A nanobody against the Mucilaginibacter lipoprotein LpoB

The nanobody covers a patch of LpoB, a PBP1b-binding outer membrane lipoprotein, formed by a helix, the loop after it and the end of the chain. Leucine and methionine side chains lie there among lysines.

Target: MKKIILPIIAAFIISGCADNKAQEKAALDSVLAIHEKVMGSDESLLKNKTLLDSLLKKDTTALLKDSVTRHLSEVINADSAMDNWMHNFDADLTGKLPVERMIYLRSQKKMITKVDSQINAALLASDRYLKNMKMK

Starting nanobody: QVQLVESGGGLVQSGDSLRLSCTASGRILSDSLVGWYRQAPGKRRELVADIWPNGITNYADSVKGRFTISRDNTKDTVYLQMNSLKPEDTAVYYCNALDFDTVEDYWGKGTQVTVSS

The two are predicted to dock like this:
Amino acid sequence: MKKIILPIIAAFIISGCADNKAQEKAALDSVLAIHEKVMGSDESLLKNKTLLDSLLKKDTTALLKDSVTRHLSEVINADSAMDNWMHNFDADLTGKLPVERMIYLRSQKKMITKVDSQINAALLASDRYLKNMKMK
Amino acid sequence: QVQLVESGGGLVQSGDSLRLSCTASGRILSDSLVGWYRQAPGKRRELVADIWPNGITNYADSVKGRFTISRDNTKDTVYLQMNSLKPEDTAVYYCNALDFDTVEDYWGKGTQVTVSS
């Protein structure tokens, strides 16, 4: 009876530690997967930003200047949101308790998901805008 | 590597017409924002007219009704038809192209237009 209880207690302790590290790894991998998707947008963001910035430098009508500025701002804001997230993300998690690490990683997953959505919206809108300038 | 070449400048009298041409050494002008700029002595370079890849055109107020910009995609050439020329139109005229595909910004070396009174 008492010998069976001791192995059960030890099994809970070992299982609890392994479950925490496995959950942390899965949560971190999920955050990093979204970040990898976000990084895949870098080339498109740079192209649209550079073209919109070049258009803004042209002397043209005030109406076109306003619309170029709006799209450029959204692309810049999306790029800045990605950079800010990367600057603030603490992948080391050192000094955090297991429950604190999981709260942090869930929060970071929500934040990088919002950044991904902002990037996609900015690229969709700027791509449509620039396509209209090319099509008759 | 890509070069823009302006032609058609010269010395004319007030009221005359000239047609400027801008030709690219590559096939880039059909997908470019192409603008004619001018710079008179002691003045800043100013936009005269532009034509967008979708064919929309814009003109400076000082040239509206007198100047017409157009594009011939078969020749990769942009024209500036300048009618009813005035002495204040005297300037070096530059072609500019912003390629929407490569995001490269090209300038020609310019062509002189001189309008005598």

Residues are numbered sequentially along each chain, not by an antibody scheme. Structures and outcomes alike are computed, so every statement about binding is a prediction from a modeled interface. Substitutions are always in the binder, and each trial modifies the best design so far, called the reference.

Trial 1. Leu33→Arg, in CDR1, is expected to give a weaker binder. The leucine only grazes target Leu55 and Lys58, whereas arginine lies against that lysine and hydrogen-bonds to its backbone. However, binder Leu47 loses its contact with target Asp59, which may outweigh the gain.

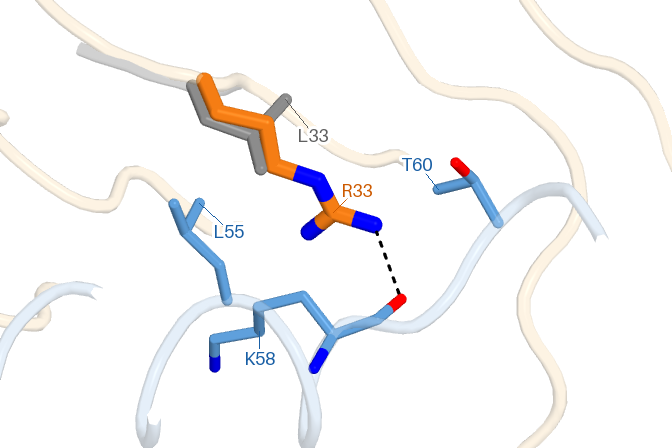
Leu33→Arg near target Leu55, Lys58 and Thr60, with the old side chain gray, the new one orange and target residues blue. The close-ups each come from a single predicted structure, whose polar contacts are dashed; the text follows the consensus of the predictions, so the two can differ.

Trial 2. Trp52→Phe + Asn58→His + Asn96→Glu leaves predicted binding about the same. In CDR2, the smaller Phe52 keeps target Leu64 and Met133 but loses Leu55, while His58 reaches target Thr61 and Leu64. In CDR3, Glu96 turns a hydrogen bond with target Lys58 into a salt bridge. Gains and losses may cancel, and the reference stays.

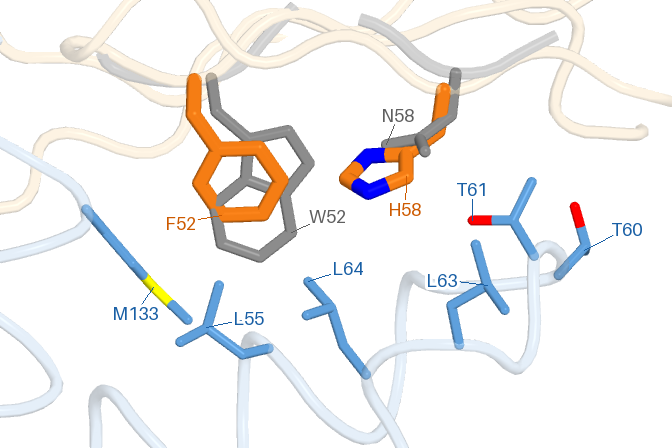
Trp52→Phe and Asn58→His near target Leu55, Thr61, Leu64 and Met133.

Trial 3. Asn96→Lys + Phe100→Tyr + Val103→Ile, all in CDR3, comes out far behind in the prediction. No reliable pose emerges. Lys96 would put a positive charge where asparagine bonds to target Lys58, and the other substitutions add bulk near target Leu51. Repulsion or crowding is plausible, but neither is isolated.

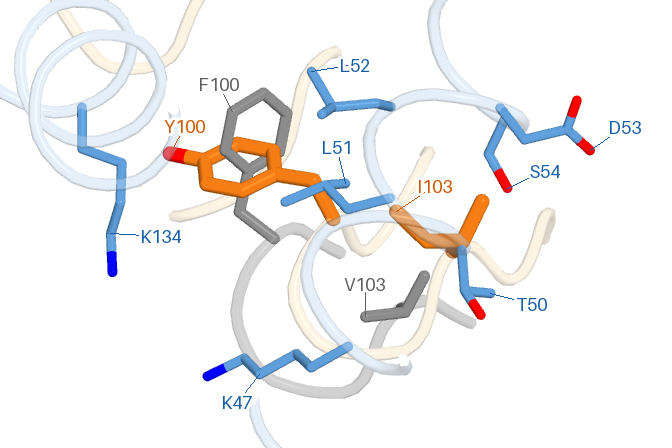
Phe100→Tyr and Val103→Ile, overlaid on the earlier pose, near target Thr50, Leu51 and Lys134.

Trial 4. Leu33→Arg + Trp52→Phe + Glu104→Asp is superior by the score and becomes the reference. Phe52 retains the tryptophan's hydrophobic partners, target Leu55, Leu64 and Met133. Arg33 rests against target Lys58 despite their like charges, and the binder's framework Tyr37 gains a hydrogen bond to that lysine's backbone. Position 104, in CDR3, has no steady contact before or after. Since Arg33 alone was unfavorable, the benefit seems to depend on the accompanying changes.

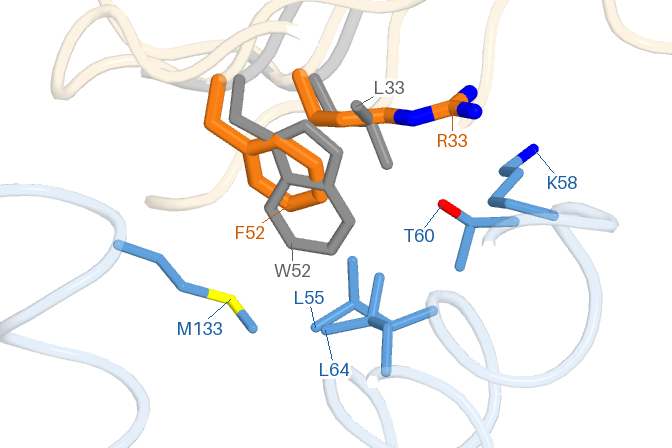
Trp52→Phe and Leu33→Arg near target Leu55, Lys58, Leu64 and Met133.

Trial 5. Asp50→His, in CDR2, is predicted to be very harmful. The aspartate only brushes target Thr60, so its contacts do not explain why the model can no longer place the binder confidently. The ring may be too bulky, or the negative charge may matter near target Lys58.

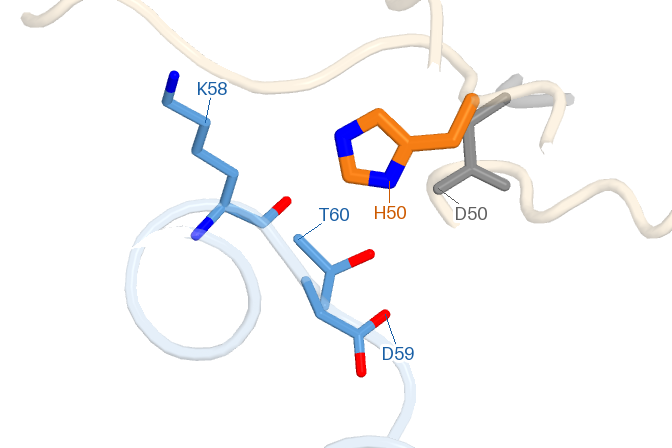
Asp50→His near target Lys58, Asp59 and Thr60.

Trial 6. Phe52→Gln is predicted to be harmless, though it does not displace the reference. The ring's packing against target Leu55, Leu64 and Met133 disappears, and the polar glutamine finds no steady partner. The binder adopts a different pose, so this does not show that glutamine suits the original hydrophobic patch.

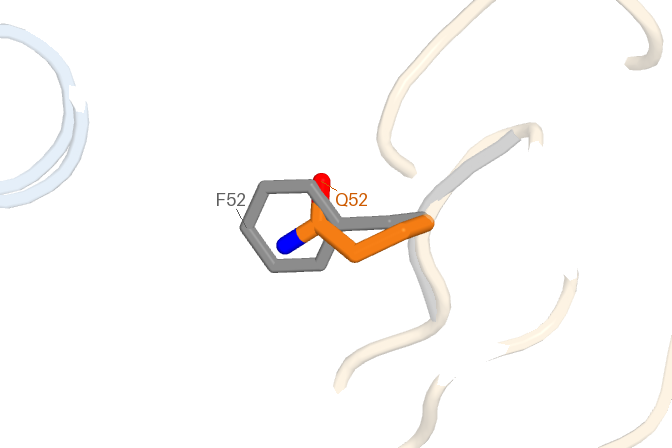
Phe52→Gln, with the old binder overlaid on the new pose and no target residue near enough to draw.

Trial 7. Phe100→Leu is expected to give a stronger binder and is carried forward. Leucine gives up the ring's contacts with target Leu51 and Leu55, keeps Met133 and Lys134, and adds a hydrogen bond from its backbone to Lys134. Binder Leu98 also loses target Leu51, but binder Asn54 gains packing against target Asn132 and a backbone-to-backbone bond with Met135. The smaller side chain may let the binder settle closer to the target's tail.

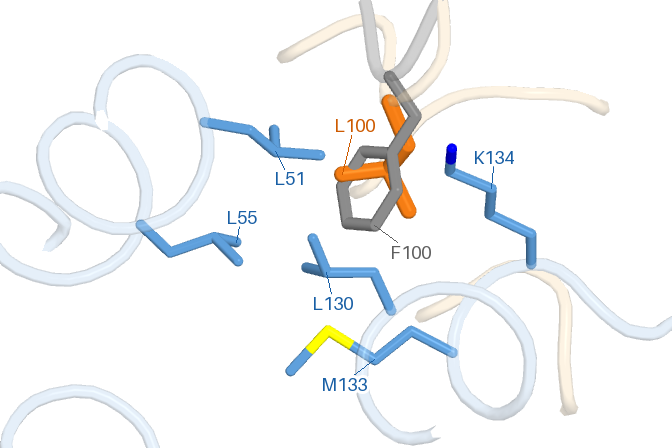
Phe100→Leu near target Leu51, Leu55, Met133 and Lys134.

Trial 8. With Phe52→Leu + Pro53→Leu + Asn54→Ser, predicted binding is much weaker. No dependable pose remains. In the reference, these CDR2 residues cover the hydrophobic patch, rest on target Lys134 and hydrogen-bond along the tail, respectively. Removing the rigid proline may loosen the loop, though the effects cannot be separated.

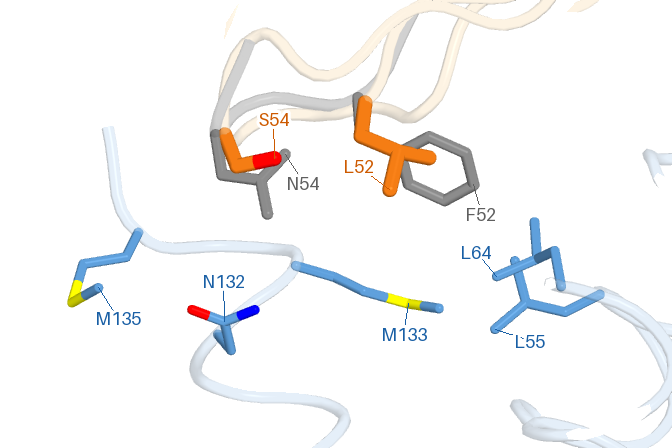
Asn54→Ser and Phe52→Leu, overlaid on the earlier pose, near target Leu64, Asn132 and Met133.

Trial 9. Phe52→Leu + Pro53→Val + Asn54→Thr is far inferior by the score. Again the placement is uncertain. Valine and threonine branch close to the backbone and could distort the turn that meets target Asn132 through Met135, but the loss of both ring and proline, shared with trial 8, may suffice.

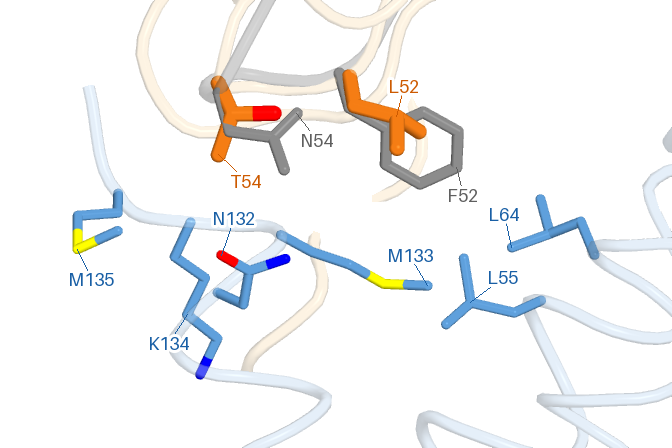
Asn54→Thr and Phe52→Leu, overlaid on the earlier pose, near target Asn132, Met133 and Met135.

Trial 10. Arg33→His + Phe52→Leu + Leu98→Tyr falls far behind in the prediction. The complex has no trustworthy pose. In the current reference, Arg33 hydrogen-bonds to the backbone of target Lys58, and CDR3 Leu98 fits against target Ser54, Leu55 and Lys58. Histidine may be too short and tyrosine too large, and Leu52 is again a suspect.

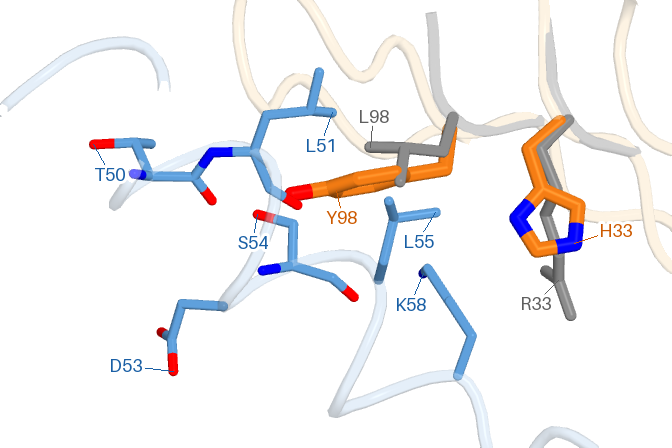
Leu98→Tyr and Arg33→His, overlaid on the earlier pose, near target Ser54, Leu55 and Lys58.

Trial 11. Asp31→Glu + Phe52→Val + Asp105→Gln is expected to make a much weaker binder. The model settles on no convincing pose. CDR1 Asp31 and CDR3 Asp105 form salt bridges with target Lys136 and Lys58, respectively. Glutamate keeps the charge at greater length, glutamine removes it, and valine offers less surface than the ring; any could contribute.

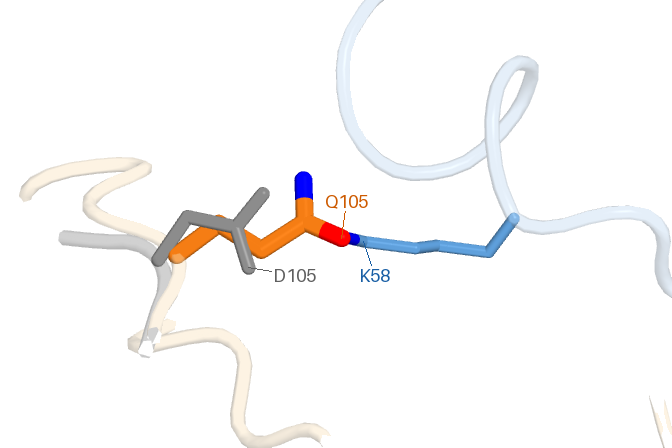
Asp105→Gln, overlaid on the earlier pose, beside target Lys58.

Trial 12. Asp50→Gly + Pro53→Gln + Asp101→Pro is predicted to be strongly harmful. The pose becomes unreliable. Pro53 and CDR3 Asp101 both meet target Lys134, by packing and by a salt bridge. Proline cannot make that bridge, and moving glycine and proline into or out of these loops may also reshape them.

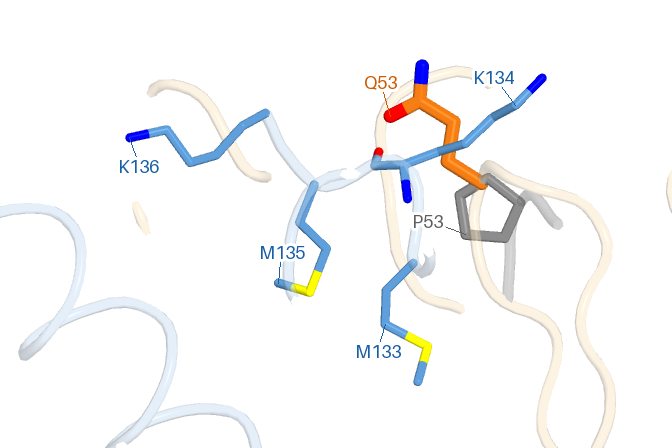
Pro53→Gln near target Met133, Lys134, Met135 and Lys136.

Trial 13. Ser30→Thr + Asn54→Ser + Val103→Thr comes out level in the prediction, and the reference is kept. Ser54 still hydrogen-bonds to the backbone of target Asn132 and Met133, though not Met135. Thr103, shaped like valine, keeps target Thr50 and Leu51. CDR1 Thr30 and Asp31 lose their bonds to target Lys136, and binder Arg33 loses its bond to target Lys58, against which binder Asn96 now packs. Those lost bonds appear dispensable here, and Ser54 is unlikely to explain trial 8 alone.

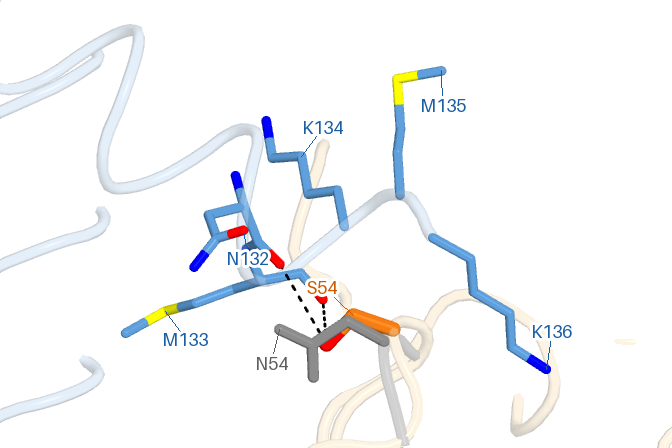
Asn54→Ser beside target Asn132 through Lys136.

Trial 14. With Asn54→Phe, predicted binding is far weaker. No confident placement survives. Asparagine and serine can both donate a side-chain hydrogen bond to the backbone of target Asn132. Phenylalanine cannot, and its bulk probably obstructs the close approach of the two main chains.

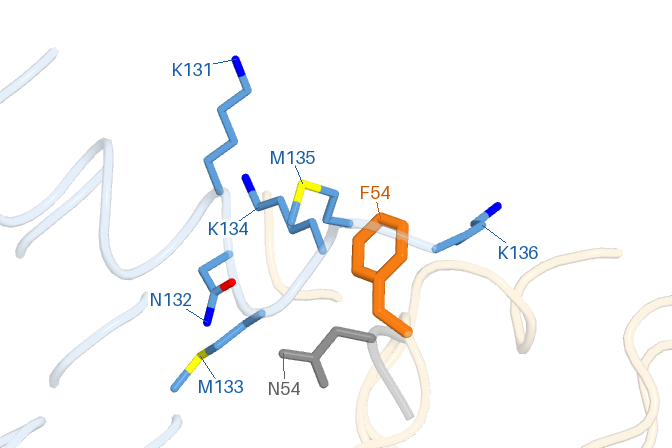
Asn54→Phe, overlaid on the earlier pose, beside target Lys131 through Lys136.

Trial 15. Leu100→Ile is markedly inferior by the score. The pose shifts, and isoleucine touches target Leu51 instead of Met133 and Lys134. Binder Asp31 loses its salt bridge to target Lys136, and binder Asn54 loses its packing on target Asn132 and its bond to Met135. The side chains are isomers, so branching nearer the backbone probably spoils the fit.

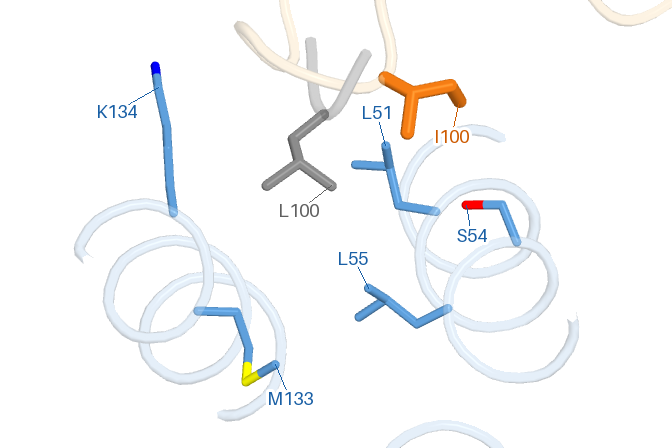
Leu100→Ile near target Leu51, Leu55, Met133 and Lys134.

Trial 16. Asp31→Phe + Phe52→Val + Leu100→Val ends up far behind in the prediction. The binder cannot be placed with confidence. Phe31 cannot form the salt bridge to target Lys136, Val52 shrinks the cover over the hydrophobic patch, and Val100 branches as isoleucine does. That last change echoes trial 15 but is not isolated here.

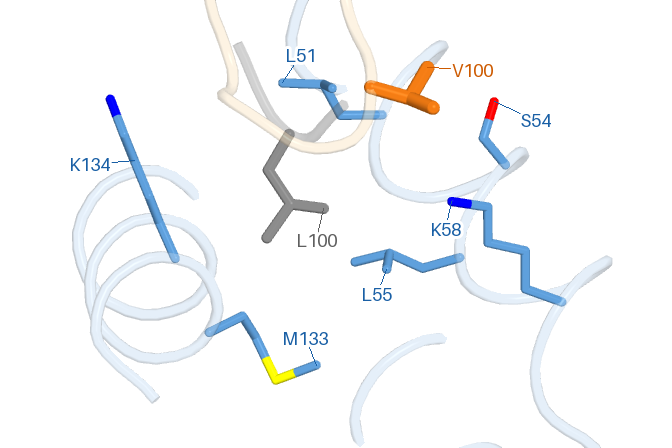
Leu100→Val near target Leu51, Leu55, Met133 and Lys134.

Trial 17. Leu100→Lys is predicted to be very harmful. It yields no credible pose. A positive charge replaces a hydrophobic group that lies against target Met133 and Lys134, so repulsion and poorer packing are likely causes.

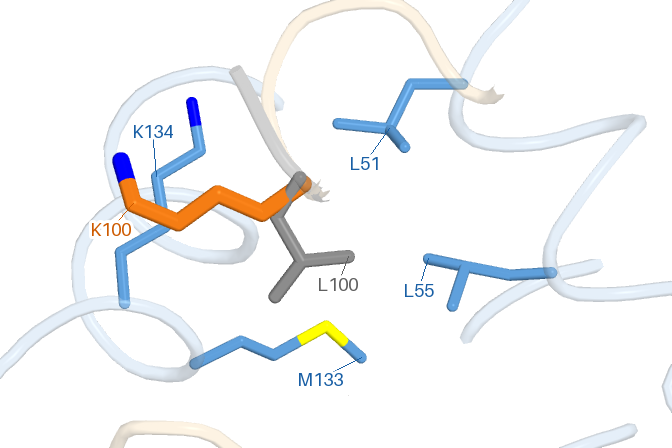
Leu100→Lys, overlaid on the earlier pose, near target Met133 and Lys134.

Trial 18. Arg33→Ile + Phe52→Trp + Pro53→Trp is expected to give a far weaker binder. The pose is again uncertain. Isoleucine lacks arginine's hydrogen-bonding group for target Lys58, and Trp53 puts a large ring where proline meets target Lys134. Trp52 was accommodated in the starting design, but adjacent tryptophans may crowd the loop.

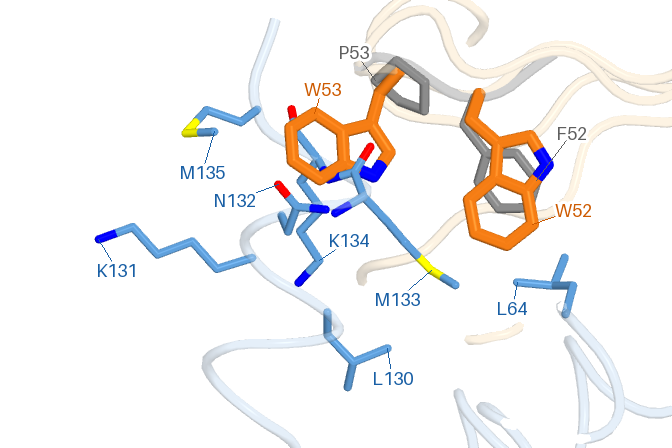
Phe52→Trp and Pro53→Trp, overlaid on the earlier pose, near target Leu64, Met133 and Lys134.

The best design comes from trial 7 and carries Leu33→Arg + Trp52→Phe + Phe100→Leu + Glu104→Asp. Its predicted binding is much stronger than the starting design's, with moderate confidence in the modeled interface.

Final nanobody: QVQLVESGGGLVQSGDSLRLSCTASGRILSDSRVGWYRQAPGKRRELVADIFPNGITNYADSVKGRFTISRDNTKDTVYLQMNSLKPEDTAVYYCNALDLDTVDDYWGKGTQVTVSS

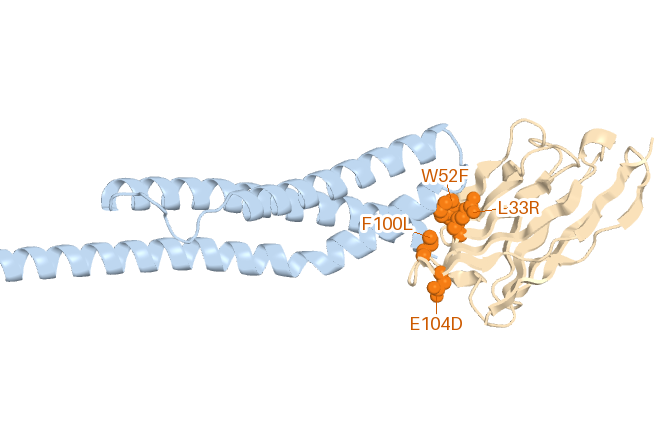
The whole final complex, with the target pale blue, the binder pale orange and side chains that differ from the start as orange spheres.

The predictions favor a binder that covers this target's hydrophobic patch and fits closely along its tail. The clearest preferences are for leucine at binder position 100, against target Met133 and Lys134, and a small hydrogen-bond donor at 54, asparagine or serine, facing the target's backbone. In this pose, an aromatic ring at 52 covers target Leu55, Leu64 and Met133, while binder Leu98 and a valine-sized residue at 103 lie along the helix.

Around that core, binder Asp31, Asp101 and Asp105 pair with target Lys136, Lys134 and Lys58, and binder Arg33, Tyr37 and Asn96 also bond to that last lysine, though their individual contributions remain uncertain. The predictions argue against isoleucine or lysine at binder position 100, phenylalanine at 54 and histidine at 50. Replacing Pro53, or putting leucine or valine at 52, also looks risky, although those substitutions appear only in combinations.